User: Here is a 66-residue minibinder for a NUDIX hydrolase from Burkholderiales. How does it sit?

Target: MPDATRLSCGVILLNERDQLLLAHATGSRWWDLPKGLAEPGESPFDAARRELREETGITLDEHGWADLGRHRYRPRKDLHLFTRRVHTRDVCLQDCVCTTSFRHPRSGRMLPEVDAFCWYDPADVPHRCAKAMTALLQDNGLLARALAASGASVAP

Starting design: RDPDAAEIEDDFGATFIEVEQLGDTNLFLYKALPDNVTDPAEIGKYLYVIIDVELNDIKGPYLAKR

Predicted starting complex, target first:
């Protein structure tokens, strides 16, 4: 059945100033969470951490995460999100790099899927993200849940 | 009609123009015109989205001149 619902897994990474990490899709106006399709046999948690590493270069262990659950993100596509807090002294955006690529539809060139990284305030989400991601993070309250959950598990 | 075209219009604030299958692949290139261009750098650009219909995966959107 080629139209079965697909699962993407991703992360809401929060810093000590309650900002979230967004990644800029190459050639786009929009910013997005680090996320991607789960591989066969891969747990949602492992997929989320792998996608974080692949799209940003950030590698984090299994500690300090909260599971925000699986949500309908687009028709036929669900998004399972996990959240964790980091400190900006431990995560340097200048060292971030995306190791996945796509072929640009107009130029034919292979480009990184992500070409920029930034910490954004929650209020920036509707101005930086597309409608579907904004609805998930704001209307469904997932960003608020991430902020509340991560405060309980973070050590300085 | 095309539910992916409708979703692109709603999610990204654009008007669908056409869709093209990229060669003999499962990839489809959607072209649309942004509805409310306020950034001068975006004037004259089209919005492109690639959809992999086998994986139900979406790449983009990308902005480019024609």
């Amino acid at each position: 059945m080629p139209d079965a619902t697909r699962l993407s897994c991703g992360v809401i990474l929060l810093n000590e100033r309650d900002q979230l990490l967004l990644a800029h899709a190459t050639g786009s106006r929009w910013w997005d969470l680090p996320k991607g399709l789960a591989e066969p046999g891969e747990s949602p948690f492992d997929a989320a951490r792998r996608e974080l590493r692949e799209e940003t270069g950030i590698t984090l262990d299994e500690h300090g995460w909260a599971d925000l659950g699986r949500h309908r993100y687009r028709p036929r596509k669900d998004l399972h999100l996990f959240t964790r807090r980091v400190h900006t002294r431990d995560v340097c955006l200048q060292d971030c790099v995306c190791t996945t690529s796509f072929r640009h539809p107009r130029s034919g060139r292979m480009l990184p899927e992500v070409d920029a990284f930034c910490w954004y305030d929650p209020a920036d989400v509707p101005h930086r993200c597309a409608k579907a991601m904004t609805a998930l993070l704001q209307d469904n309250g997932l960003l608020a849940r991430a902020l509340a959950a991560s405060g309980a598990s973070v050590a300085p | 009609r095309d539910p992916d075209a409708a979703e692109i219009e709603d999610d990204f604030g654009a008007t669908f123009i056409e869709v093209e299958q990229l060669g003999d692949t499962n990839l489809f290139l959607y072209k649309a015109l942004p509805d409310n261009v306020t950034d001068p750098a975006e004037i004259g650009k089209y919005l492109y989205v690639i959809i992999d219909v086998e994986l139900n995966d979406i790449k983009g959107p990308y902005l480019a001149k024609r």

Advisor: The binder's first helix lies against the target's Arg74 and Ala130 to Ala132. Its fourth strand runs from the target's Arg6 and Leu37 toward Trp30 and Pro105. Every structure and outcome here is computed, not measured.

User: The binder's Glu7 packs on target Arg74 and Pro75 and forms a salt bridge with Arg74. If I introduce E7I, does binding go down?

Advisor: Yes, it is predicted to drop. No reliable pose emerges, probably because isoleucine cannot pair with the arginine's charge.

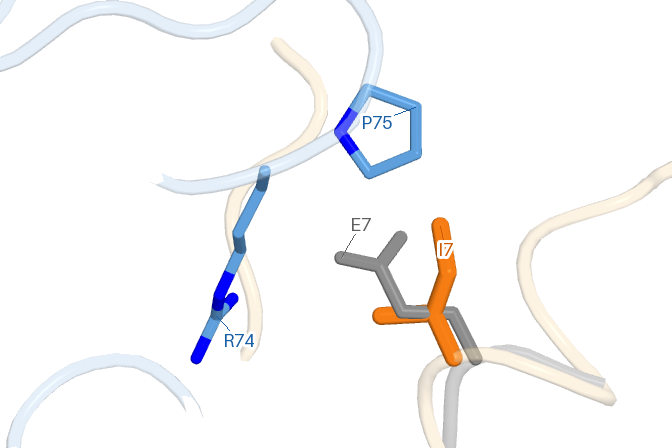
E7I near target Arg74 and Pro75, with the old side chain gray, the new one orange and target residues blue. Here and below, any dashes link polar atoms that lie close in one sampled model; the text counts only contacts that most of the models share.

User: The binder's Asn56 touches target Arg6 and Arg76 and hydrogen-bonds to the Arg76 backbone. What is the effect of N56D?

Advisor: Negative, as predicted, and the placement becomes uncertain. Aspartate lacks the amide's hydrogen-bond donor, which may matter here.

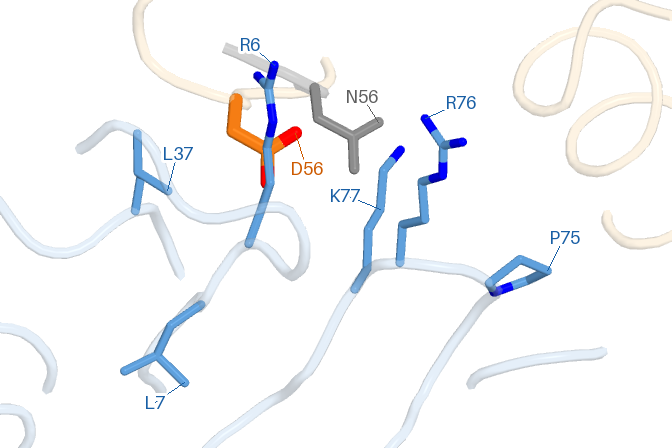
N56D with target Arg6, Arg76 and Lys77.

User: The binder's Asp11 pairs with target Arg74, hydrogen-bonds to the backbone of Lys131 and Ala132, and touches Ala132. Does D11E weaken or strengthen binding?

Advisor: It strengthens predicted binding and becomes the parent. Glu11 keeps the salt bridge and side-chain hydrogen bonds, loses a backbone-to-backbone bond, and adds packing on target Ala130 and Lys131. The extra carbon likely lets it fit more closely.

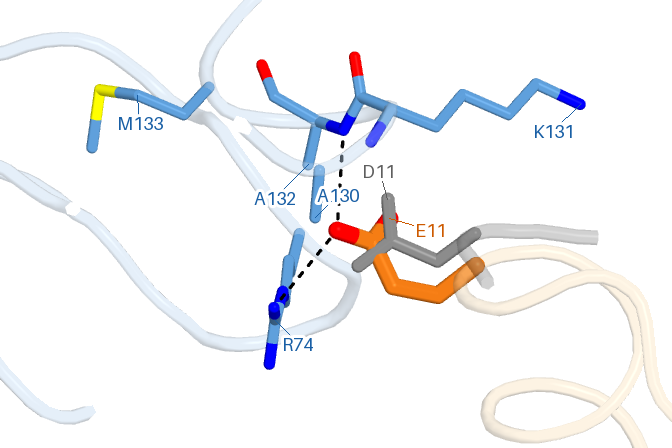
D11E with target Arg74, Ala130, Lys131 and Ala132.

User: The binder's Glu7 still pairs with target Arg74. Following E7N, how does it compare with the parent?

Advisor: It is predicted to bind worse, with no dependable pose. Polar and hydrophobic replacements both fall short, suggesting that glutamate's charge and reach matter.

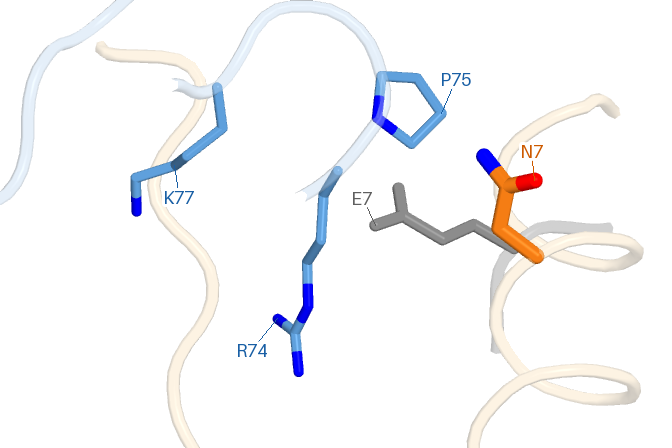
E7N beside target Arg74, Pro75 and Lys77.

User: The binder's Pro61 rests on target Trp30, and its backbone hydrogen-bonds to Ser28. Would P61V hurt the grip?

Advisor: No, the predicted grip improves greatly, making this the parent. Val61 packs on both residues, without that hydrogen bond. Elsewhere, binder Leu22 reaches target Pro105 and binder Ile50 reaches Phe102, while binder Lys59 loses its salt bridge to Glu113. Valine suits a strand better than proline, which may let the interface resettle.

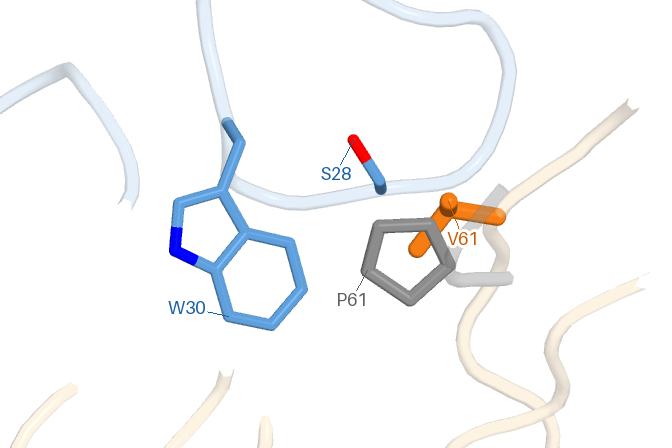
P61V against target Ser28 and Trp30.

User: The binder's Asn56 now only grazes target Arg6 and Pro75 to Lys77. Is N56D worth it in this parent?

Advisor: Probably not; binding is predicted to fall sharply. Asp56 gains a salt bridge with target Arg76 and a backbone hydrogen bond to Lys77, so the contacts don't explain the loss. Aspartate fares worse in both backgrounds.

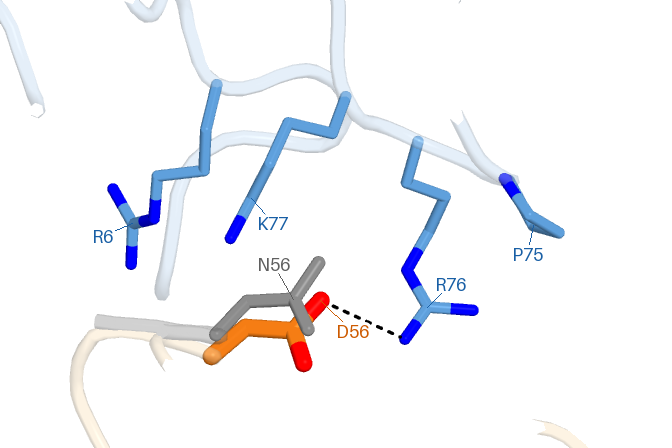
N56D among target Arg6, Pro75, Arg76 and Lys77.

User: The binder's Leu55, in a loop, packs on target Leu37. With L55D, does binding go down?

Advisor: Yes, predicted binding drops steeply, and the model cannot place the binder confidently. A charged group is likely a poor partner for leucine.

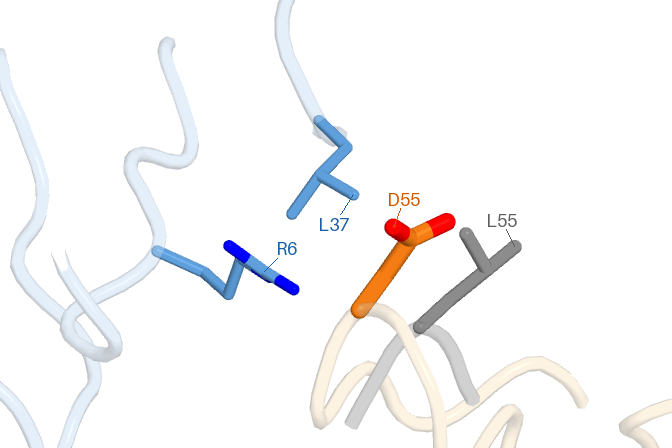
L55D near target Arg6 and Leu37.

User: The binder's Asp57 also touches target Leu37. What does D57I do?

Advisor: Its predicted effect is negative, strongly so, with no trustworthy pose. Despite the hydrophobic neighbor, charge may count for more: Asp57 pairs with target Lys77 in the starting design.

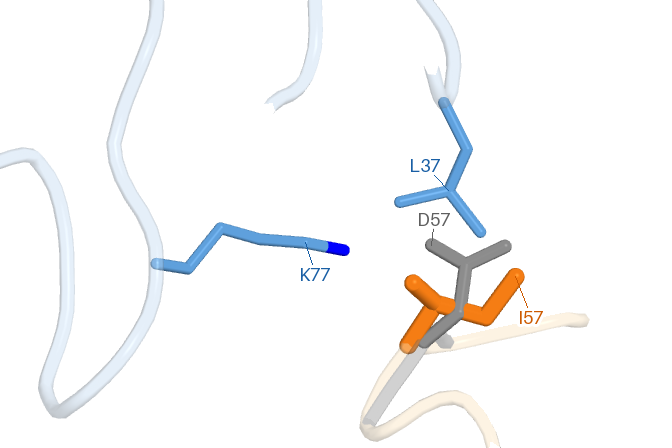
D57I laid onto the earlier design's pose, with target Leu37 and Lys77.

User: The binder's Phe12 sits against target Trp30 and Ala130. Does F12V weaken or strengthen binding?

Advisor: It weakens predicted binding greatly and leaves the pose unresolved. Valine is probably too small to replace the ring, and it favors helices less.

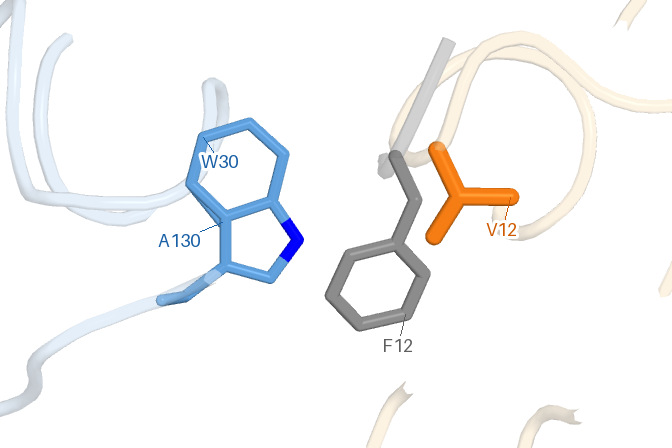
F12V with target Trp30 and Ala130.

User: The binder's Glu11 packs on target Ala130 and Ala132 and hydrogen-bonds to the backbone of Lys131 and Ala132. How does E11Q compare with the parent?

Advisor: It is expected to bind worse. Gln11 keeps the hydrogen bonds but loses the packing on Ala132. Since the shapes are so similar, the missing charge is the likely cause, perhaps because target Ala132 lies at a helix start, which favors acids.

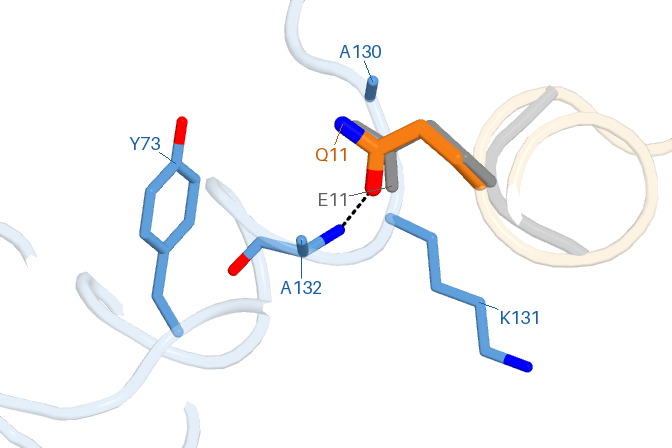
E11Q with target Ala130, Lys131 and Ala132.

User: Back at binder Asp57, against target Leu37, would D57N hurt the grip?

Advisor: Yes, it is predicted to weaken it badly, with no clear placement. Asparagine nearly preserves the shape, so together with isoleucine it points to a need for the charge.

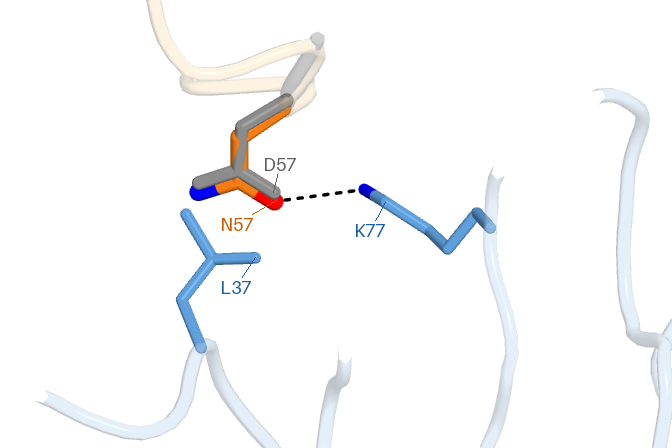
D57N near target Leu37 and Lys77.

User: The binder's Glu42, in a loop, forms a salt bridge with target Arg29. Is E42I worth trying?

Advisor: Probably not; a large loss is predicted. Ile42 packs on the arginine, and binder Asp39 takes over the salt bridge, apparently without making up for the original pairing.

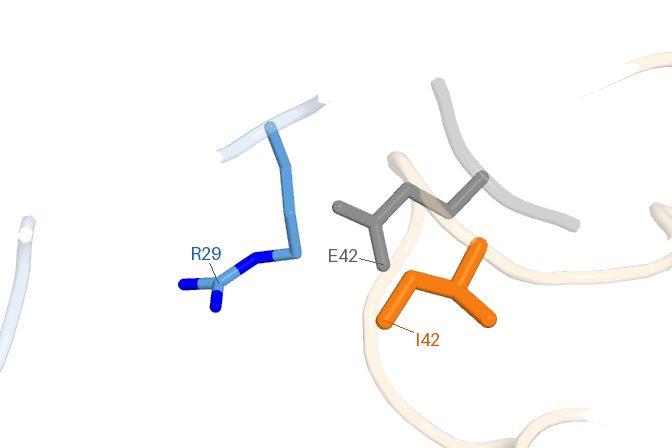
E42I beside target Arg29.

User: Take binder Glu11 again, lying along target Ala130 to Ala132. Does binding go down with E11I?

Advisor: Yes, it drops sharply in the prediction. Ile11 touches target Arg74 and Ala132 and keeps the backbone bond to Lys131, but loses the Ala130 packing and the hydrogen bond to Ala132. Lacking both charge and hydrogen-bonding ability probably explains why it costs more than glutamine.

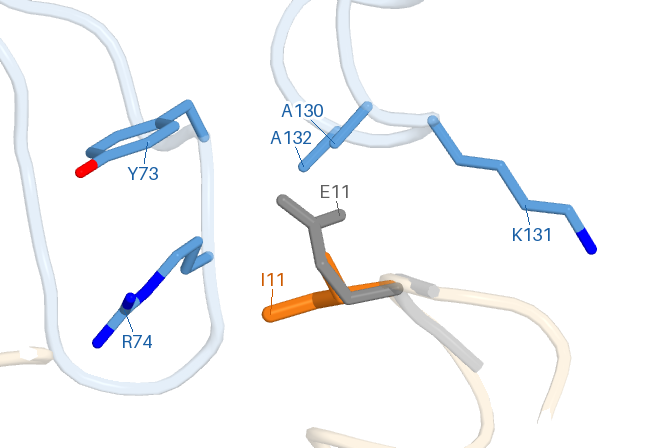
E11I with target Arg74, Ala130, Lys131 and Ala132.

User: The binder's Leu22, in a loop, touches target Pro105. What is the effect of L22F?

Advisor: Negative, by a wide predicted margin, and no convincing pose is found. The rigid ring may be too bulky for this spot.

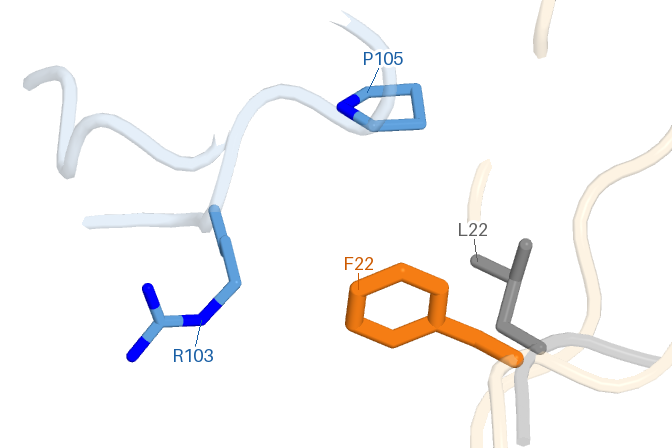
L22F near target Arg103 and Pro105.

User: The binder's Leu63 shares a backbone hydrogen bond with target Gly27. Does L63Q weaken or strengthen binding?

Advisor: It weakens it in the model. Gln63 keeps that bond, packs on target Ser28 and Trp30, and hydrogen-bonds to the Arg29 backbone. Meanwhile, the binder's first helix gains contacts with target Arg76 but loses some with Ala130 and Lys131. That shift may outweigh the local gains.

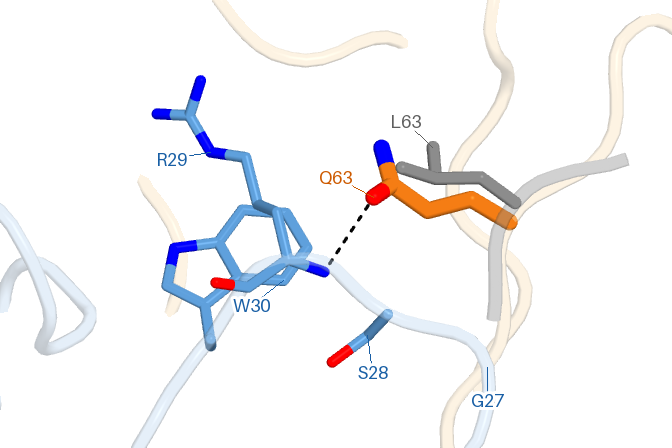
L63Q with target Gly27, Ser28, Arg29 and Trp30.

User: The binder's Ile50, on the third strand, packs on target Phe102 and Pro105. How does I50K compare with the parent?

Advisor: It is predicted to bind far worse, without a reliable pose. Lysine likely brings an unwelcome charge into a hydrophobic patch.

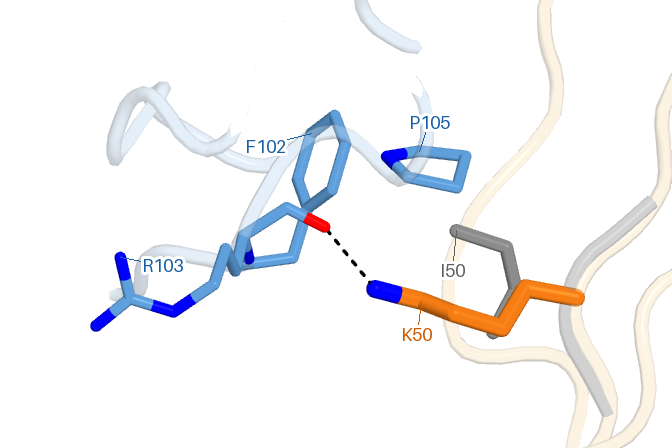
I50K by target Phe102, Arg103 and Pro105.

User: The binder's Gly60 only brushes target Phe102. Would G60Q hurt the grip?

Advisor: No, it is predicted to improve it, and this becomes the parent. Gln60 packs on Phe102 and hydrogen-bonds to the backbone of target Thr26 and Glu113, though binder Val61 loses touch with Ser28. Glutamine appears to fill empty space while finding partners for its amide.

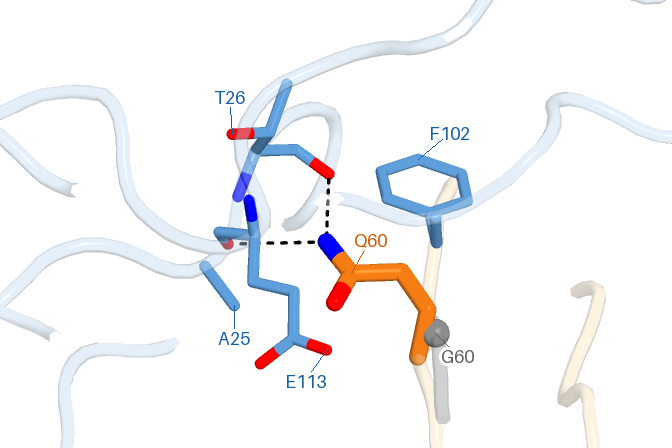
G60Q with target Thr26, Phe102 and Glu113.

User: The binder's Ile58 makes slight contact with target Arg74. Is I58E worth it?

Advisor: Probably not; predicted binding falls steeply and the pose becomes uncertain. So light a contact doesn't explain this, though isoleucine may help support the binder's own strand.

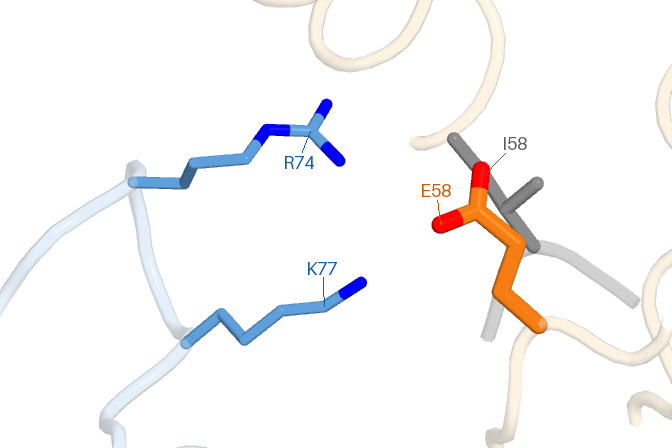
I58E near target Arg74 and Lys77.

User: Which design comes out best?

Advisor: The one carrying D11E/G60Q/P61V. It has a confidently modelled interface and is predicted to bind far better than the start.

Final design: RDPDAAEIEDEFGATFIEVEQLGDTNLFLYKALPDNVTDPAEIGKYLYVIIDVELNDIKQVYLAKR

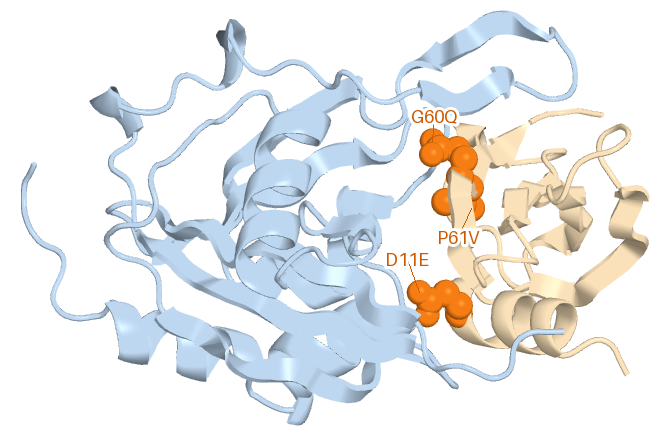
The final complex, with the target pale blue, the binder pale orange and side chains that differ from the start as orange spheres.

User: What does this target want from a binder?

Advisor: The predictions favor acids at particular binder positions: Glu7 facing target Arg74 and Lys77, Glu11 along Ala130 to Ala132, Glu42 facing Arg29, and Asp57 beside Leu37.

They also favor well-fitted hydrophobic side chains: binder Phe12 and Val61 on target Trp30, Leu22 and Ile50 on Pro105, and Leu55 on Leu37. Binder Gln60 adds hydrogen bonds to the target's backbone while packing on Phe102.

They argue against neutralizing those acids, shrinking Phe12, enlarging Leu22, putting glutamine at 63, or introducing the charges tried at binder positions 50, 55, 56 and 58. Even on this arginine-rich surface, a new salt bridge does not ensure better predicted binding.